The starting design is a 123-residue nanobody modelled against small ribosomal subunit protein eS24 from Thermoplasma volcanium.

Target sequence: MVELVITEKRDNPILKRKELKYTLKFENARTPSREEIKEIIAKHEGAQKELIIVESNKQLTGKHEIVGYTKIYQDKASAMLYEPDYELIRNGLKQKEAK

Starting nanobody: EVQLVESGGGLVQPGRSLTLSCAASGFTSYKNVVGWYRQAPGKQRELVAAIKRVLIYYADSVKGRFTISRDNAKNSIYLQMNSLRPEDTALYYCAKVDEQRGGGGPYHNKPYWGQGTQVTVSS

The two are predicted to dock like this:
């Protein structure tokens, strides 16, 4: 049972994205994975999972809570433009390059 | 310190061309997004064209009319604007958007802006 609480939501039209700060509460549950967090945010925001970049999740010491930061792009082109390669690879928008 | 200086704006008739230039100092070019935004009166600043490595982006409203290019030897970015229309009237800004460093927060990816150069397309 995971509860999402959005603590801040900002539109950033310059970078063609929304920026979310949130807390996840998972009392009596295991720590959610990055993919599970993407799914929760996608449902809550009505967004495509592929456009969601989960940037950070910091579990609070001694709590079943994560404080997180996530970006939701307007389209794939915007994500490709503004995100560094390691985030694109980690989020499945770009393949690892040979060598 | 990053400095961006735009030039090449002016008043032109519809259908004419202009070339905007941006002289840049103090930035590394291939990992950063560099390009052009514009802001018309009463509207939000919008992305017009950008380069990141080999990736080139154009807004739909300018595809086929505008061409962005880069001269690394001169640390300069250019915007060739052909077939100008009255709706292209705006203050045009050269911009650099740094690659994100480390964990989250609202302040990473902050753009660096020049002062802007005015483009006015009118009869």
């Amino acid at each position: 049972m995971v509860e999402l609480v959005i603590t801040e939501k900002r539109d950033n039209p310059i970078l063609k994205r929304k920026e979310l700060k949130y807390t996840l509460k998972f009392e009596n549950a295991r720590t959610p994975s990055r993919e599970e967090i993407k799914e929760i945010i996608a449902k809550h925001e009505g967004a495509q999972k592929e456009l969601i970049i989960v940037e950070s999740n910091k579990q609070l010491t001694g709590k079943h809570e994560i404080v997180g930061y996530t970006k939701i792009y307007q389209d794939k082109a915007s994500a490709m433009l503004y995100e560094p390669d390691y985030e694109l690879i980690r989020n499945g928008l770009k393949q690892k390059e040979a060598k | 310190e990053v400095q961006l200086v735009e030039s090449g704006g002016g008043l032109v008739q519809p259908g004419r061309s202009l070339t905007l230039s941006c002289a840049a100092s103090g930035f590394t070019s291939y990992k950063n997004v560099v390009g052009w935004y514009r802001q018309a009166p009463g509207k939000q600043r919008e992305l017009v064209a950008a380069i990141k490595r080999v990736l080139i982006y154009y807004a739909d409203s300018v595809k086929g009319r505008f061409t962005i290019s880069r001269d690394n030897a001169k640390n300069s970015i250019y915007l060739q604007m052909n077939s100008l229309r009255p709706e292209d009237t705006a203050l045009y800004y050269c911009a650099k958007v740094d690659e994100q460093r480390g964990g989250g927060g609202p302040y990473h990816n902050k753009p660096y802006w020049g002062q802007g150069t005015q483009v006015t397309v009118s009869s």

Residues are numbered sequentially along each chain, without an antibody numbering scheme. The binder's Val33, Ala50, Leu55 and Tyr57 gather around Leu81 on a target helix, while its Lys52 hydrogen-bonds to the backbone of target Met80, Leu81 and Glu83. Framework residues Tyr37, Arg45 and Trp113 surround Ile14 in a target loop, and CDR3 reaches target Leu15, Arg17, Glu55, Tyr69, Tyr82 and Pro84. All structures and binding effects here are computed, not measured.

Each variant is built from the best design so far, called the template.

## Variant 1: positions 55 and 100

With the binder carrying leucine 55 to valine and glutamine 100 to valine, the modelled complex appears about as stable as the template's. The shorter Val55 only grazes target Met80 and Leu81, against which leucine rests, and position 100 has no lasting contact in either form. New contacts elsewhere, including binder Leu47 with target Tyr82, may offset the loss. Neither substitution is kept.

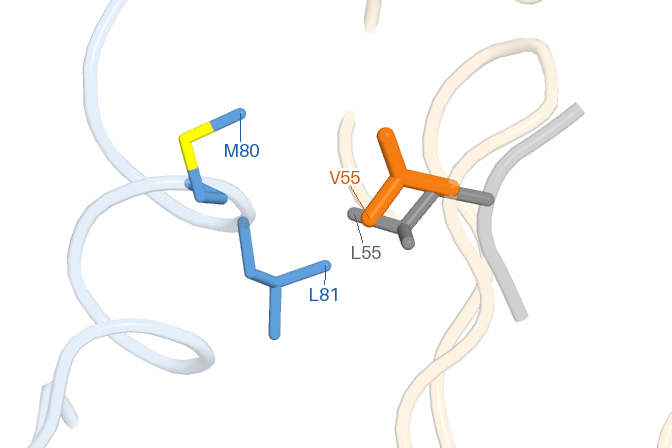
Leucine 55 to valine beside target Met80 and Leu81, with the old side chain gray, the new one orange and target residues blue. In every panel, a dashed line is a polar contact in that particular model; a bond that most other predictions lack is treated as absent in the text.

## Variant 2: position 57

The tyrosine 57 to valine variant is predicted to bind about as strongly as the template. Valine preserves the contact with target Leu81 and adds Ala77, suggesting that this helix face does not require an aromatic ring. Elsewhere, target Ile14 loses its backbone hydrogen bond to binder Tyr37 and its contact with binder Arg45. The template stands.

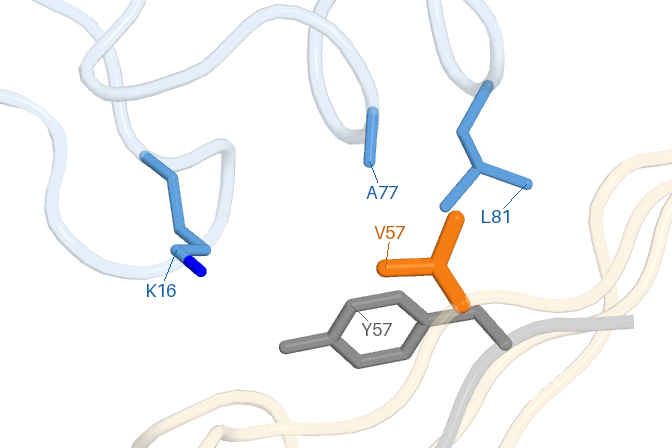
Tyrosine 57 to valine, with target Lys16, Ala77 and Leu81.

## Variant 3: positions 55 and 99

Consider leucine 55 to isoleucine with glutamate 99 to phenylalanine. Predicted affinity is probably lowered relative to the template. Ile55 holds target Met80 but gives up Leu81, whereas Phe99 extends from target Pro84 onto Tyr82 and Glu83. Binder Tyr107 also engages target Tyr86. These mostly added contacts do not explain the likely decline, and the pair is set aside.

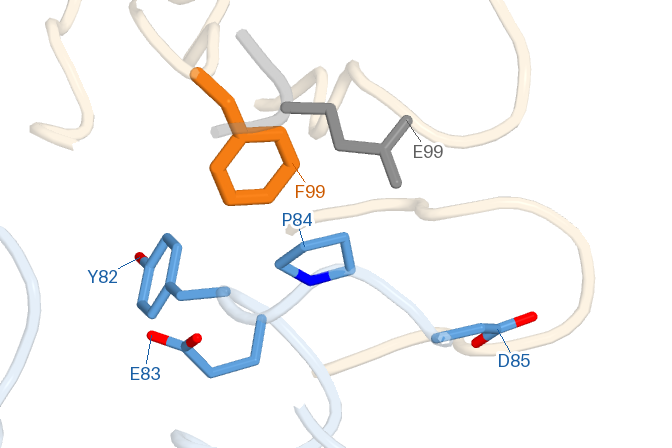
Glutamate 99 to phenylalanine, with target Tyr82, Glu83, Pro84 and Asp85.

## Variant 4: position 106

The binder with proline 106 to lysine is a predicted hit comparable to the template. Proline only brushes target Arg10, Lys21 and Tyr69, while the positively charged lysine forms a salt bridge with target Glu55. An exposed ion pair may barely repay the cost of shedding water, which could explain the lack of benefit. Proline stays.

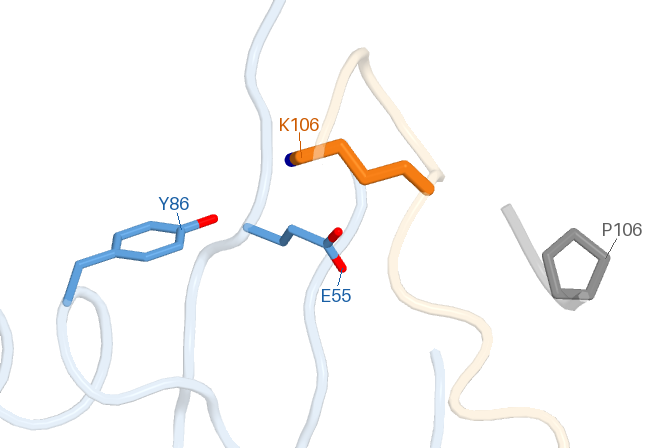
Proline 106 to lysine near target Glu55 and Tyr86, with the old binder overlaid on the new pose.

## Variant 5: positions 104, 106 and 108

The variant combining glycine 104 to serine, proline 106 to threonine and histidine 108 to glutamate roughly keeps its predicted affinity. Glancing contacts give way to hydrogen bonds, from Ser104 to target Lys58 and from the Thr106 backbone to target Glu55. Glu108, however, loses histidine's hydrogen bond to that glutamate and its contact with target Tyr69. The loop seems to trade similar polar interactions, and the template is unchanged.

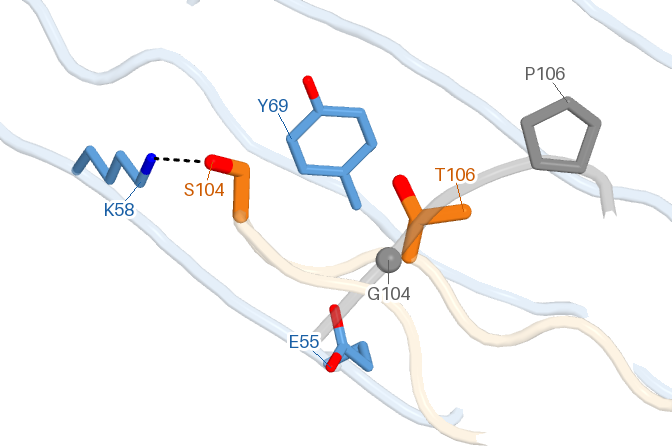
Proline 106 to threonine and glycine 104 to serine near target Glu55, Lys58 and Tyr69, with the old binder overlaid on the new pose.

## Variant 6: position 104

With glycine 104 to asparagine in the binder, the computed complex appears as stable as the template's. Glycine skims target Glu55, Ser56 and Tyr69, and the asparagine amide finds no regular partner. The position probably contributes little, and glycine is retained.

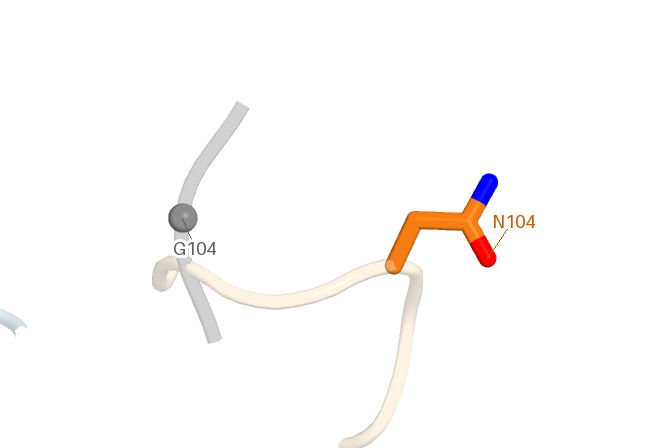
Glycine 104 to asparagine, with the old binder overlaid on the new pose and no target residue near enough to draw.

## Variant 7: position 55

Assessed alone, leucine 55 to isoleucine gives a variant expected to bind as strongly as the template. Leucine's packing against target Met80 and Leu81 dwindles to a light touch on Met80, so a close fit here seems dispensable. The probable decline in variant 3 may therefore involve Phe99 or the combination. Leucine remains.

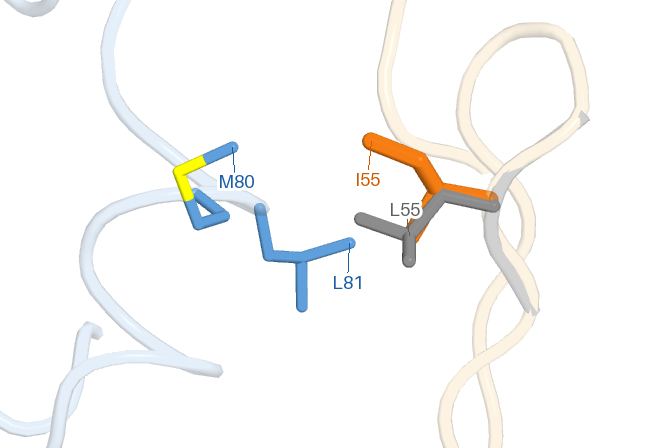
Leucine 55 to isoleucine, with target Met80 and Leu81.

## Variant 8: positions 100 and 111

Consider glutamine 100 to valine with proline 111 to phenylalanine. Relative to the template, predicted affinity is raised. Proline scarcely reaches target Ile14, whereas the phenyl ring lies against both Ile14 and Leu15, plausibly shielding these nonpolar loop residues from water. Binder Leu47 and Tyr57 gain contacts with target Tyr82 and Lys16 respectively, although binder Tyr37 loses its hydrogen bond to the target Ile14 backbone.

Position 100 still makes no stable contact, and valine there brings no evident gain in variant 1. Phe111 is thus the likelier contributor, though it is not tested alone. Both substitutions enter the template.

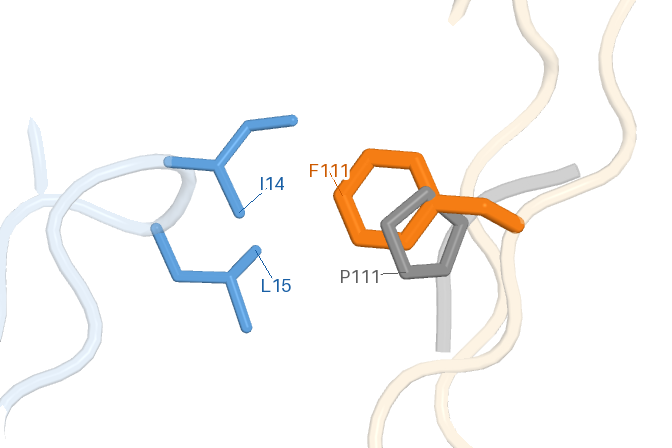
Proline 111 to phenylalanine, with target Ile14 and Leu15.

## Variant 9: positions 52, 57 and 109

The binder with lysine 52 to arginine, tyrosine 57 to valine and asparagine 109 to leucine is a stronger predicted hit than the template. Arg52 preserves the hydrogen bonds to the backbone of target Met80, Leu81 and Glu83, where carbonyls at a helix end would suit a positive donor. Val57 keeps target Ala77 and Leu81 but releases Lys16. Leu109 stays on target Leu15 and exchanges a hydrogen bond to Arg17 for nonpolar contact with Tyr82.

The framework also engages target Pro13, through packing by Gln44 and Glu46 and a main-chain hydrogen bond from Leu47. This, or leucine's bridging of the target loop and helix, may underlie the gain, but no single substitution can be credited. All three are carried forward.

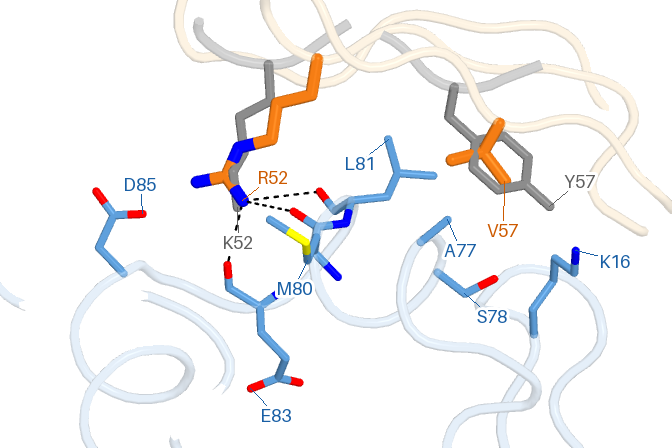
Lysine 52 to arginine and tyrosine 57 to valine, with target residues including Lys16, Ala77, Met80, Leu81 and Glu83.

## Variant 10: position 99

The glutamate 99 to isoleucine variant gains slightly in predicted affinity. Both side chains rest on target Pro84, and binder Tyr107 now meets target Tyr86. Isoleucine may suit the nonpolar proline ring while removing a negative charge near target Glu83 and Asp85, although variant 3 suggests that losing the charge is no guarantee of improvement. Ile99 joins the template.

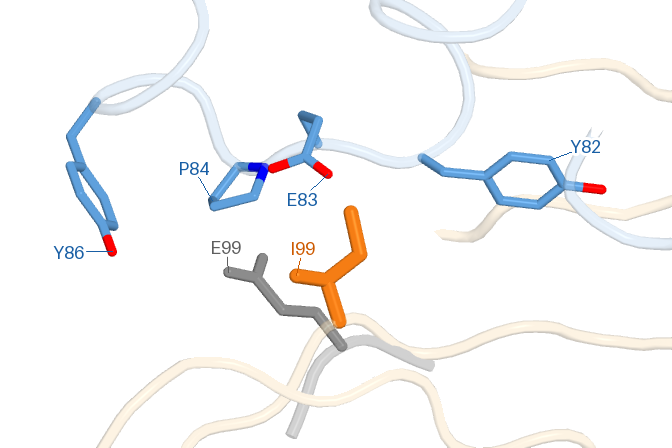
Glutamate 99 to isoleucine, with target Tyr82, Glu83, Pro84 and Tyr86.

## Variant 11: positions 33 and 99

Carrying valine 33 to isoleucine and isoleucine 99 to histidine, the binder forms a modelled complex about as stable as the template's. Ile33 reaches beyond target Leu81 to Tyr82. His99 keeps target Pro84 and adds a hydrogen bond to the Tyr82 backbone, perhaps offset by the cost of burying a polar ring. Neither is adopted.

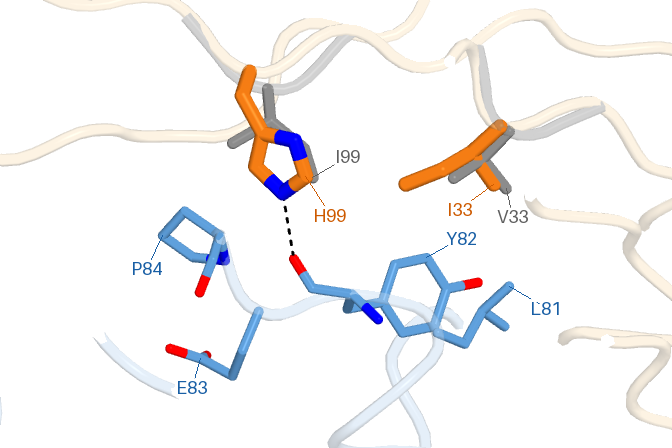
Isoleucine 99 to histidine and valine 33 to isoleucine, with target Leu81, Tyr82, Glu83 and Pro84.

## Variant 12: position 106

The proline 106 to tyrosine variant is computed to bind about as strongly as the template. Proline's faint contact with target Glu55 disappears, and the aromatic ring finds nowhere to settle on the target. Nearby CDR3 residues pick up target Tyr86 and Lys71 without evident benefit, so the template is retained.

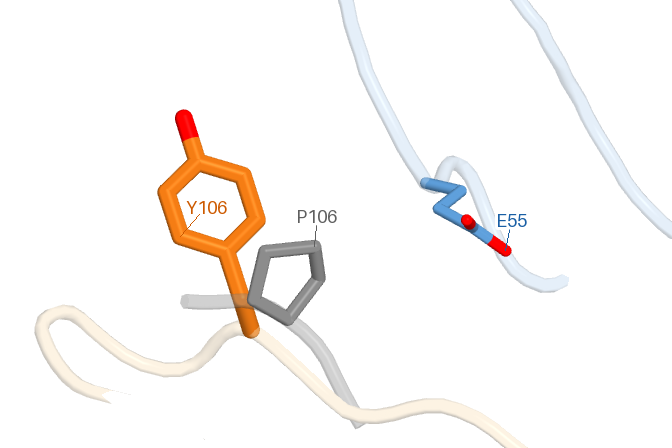
Proline 106 to tyrosine, with target Glu55.

## Variant 13: position 33

Consider valine 33 to isoleucine alone. Predicted affinity is neither raised nor lowered against the template. The longer side chain adds target Tyr82 to its Leu81 contact, but binder Tyr58 loses a backbone hydrogen bond to target Lys16, and binder Asp60 approaches the similarly charged target Asp75. These effects may cancel, and valine stays.

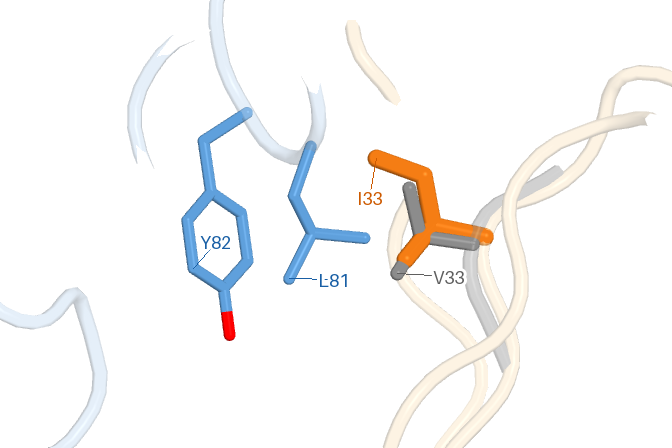
Valine 33 to isoleucine, with target Leu81 and Tyr82.

## Variant 14: positions 33 and 102

The binder with valine 33 to isoleucine and glycine 102 to threonine is predicted to be on a par with the template. Here Ile33 contacts only target Leu81, as valine does, and neither residue at 102 engages the target consistently. Little seems to be added to the interface, and the pair is dropped.

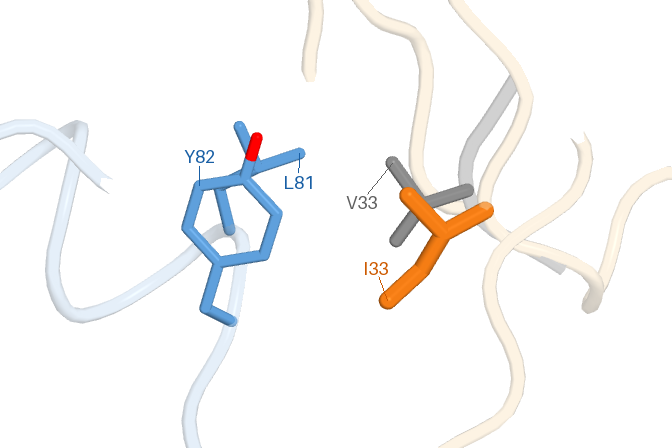
Valine 33 to isoleucine beside target Leu81 and Tyr82.

## Variant 15: positions 55 and 99

The variant with leucine 55 to valine and isoleucine 99 to phenylalanine keeps about the template's predicted affinity. Val55 retains target Met80 and swaps Leu81 for Ala77. Phe99 covers target Tyr82 and Glu83 as well as Pro84, while binder Arg52 loses its hydrogen bond to the target Leu81 backbone. The wider coverage brings no net advantage in this pairing, and the template stands.

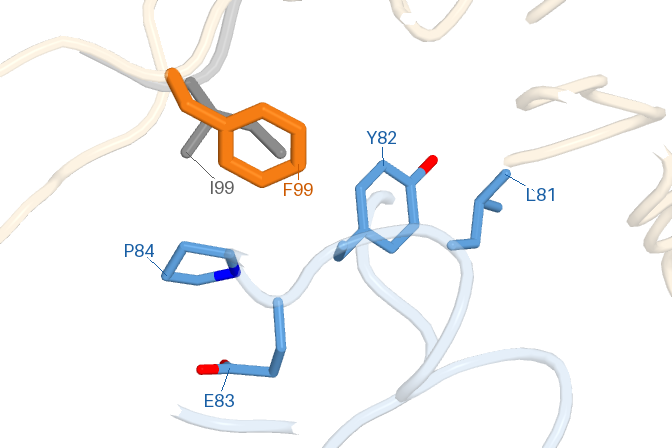
Isoleucine 99 to phenylalanine, with target Leu81, Tyr82, Glu83 and Pro84.

## Variant 16: positions 51 and 99

With isoleucine 51 to aspartate and isoleucine 99 to phenylalanine in the binder, the modelled complex appears less stable than the template's. Phe99 again spreads from target Pro84 to Tyr82 and Glu83, while Asp51 loses a marginal contact with target Leu81. Binder Tyr58 and Tyr107 release target Lys16 and Tyr86 respectively.

Because Phe99 is tolerated in variant 15, suspicion falls on aspartate, whose charge may unsettle a position that usually faces the nanobody core. Neither substitution is kept.

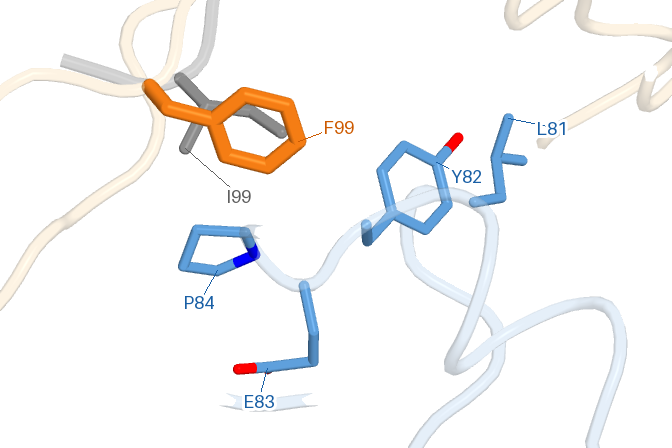
Isoleucine 99 to phenylalanine beside target Leu81, Tyr82, Glu83 and Pro84.

## Variant 17: positions 50, 55 and 111

The variant combining alanine 50 to leucine, leucine 55 to tyrosine and phenylalanine 111 to leucine loses a great deal of predicted affinity. Leu50 adds target Tyr82 to Leu81, Tyr55 keeps target Met80 but loses Leu81, and Leu111 leaves target Ile14 and Leu15. The pose shifts, parting binder Tyr37 from target Ile14 and Tyr82, and binder Gln44 from target Pro13.

Crowding at the helix, a weaker hold on the loop, or both could be responsible. A new salt bridge from binder Arg101 to target Glu55 does not compensate, and the variant is discarded.

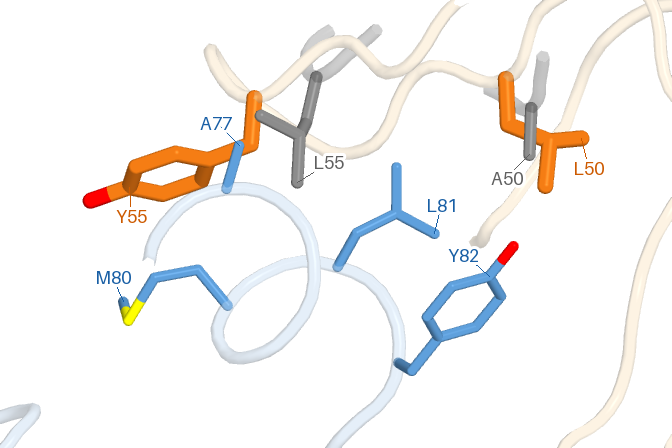
Leucine 55 to tyrosine and alanine 50 to leucine, with target Ala77, Met80, Leu81 and Tyr82.

## The resulting design and the target's preferences

The best design is variant 10, predicted to bind far better than the starting nanobody. It carries Arg52, Val57, Ile99, Val100, Leu109 and Phe111.

Final sequence: EVQLVESGGGLVQPGRSLTLSCAASGFTSYKNVVGWYRQAPGKQRELVAAIRRVLIVYADSVKGRFTISRDNAKNSIYLQMNSLRPEDTALYYCAKVDIVRGGGGPYHLKFYWGQGTQVTVSS

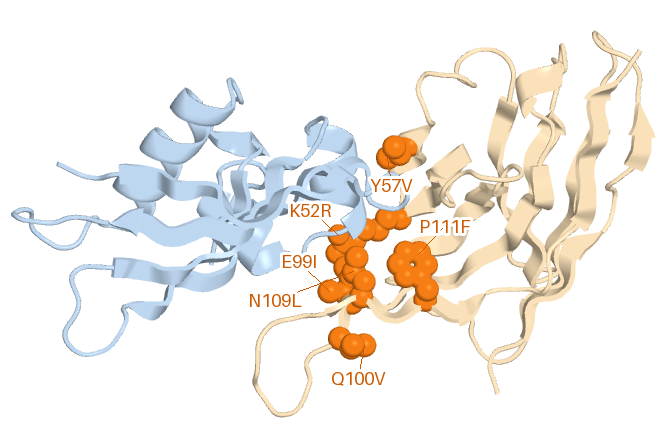
The whole final complex, with the target pale blue, the binder pale orange and side chains that differ from the start as orange spheres.

The predictions favor a binder that covers both the target's Pro13 to Leu15 loop and its Leu81 and Tyr82 helix patch with largely nonpolar side chains. At the loop, that means an aromatic residue at binder position 111, alongside framework Tyr37, Arg45 and Trp113, and a leucine at 109 spanning the two patches. Around the helix, it means compact side chains at binder positions 33, 50 and 57, a positive hydrogen-bond donor at 52 facing the target backbone, and a slight preference for isoleucine over glutamate at 99, against target Pro84.

Binder position 55 tolerates several aliphatic residues, while new polar contacts from 104 and 106 bring no predicted gain. Although the evidence comes from combined substitutions, the predictions argue against an acidic residue at 51, and against adding bulk at 50 and 55 while removing the ring at 111.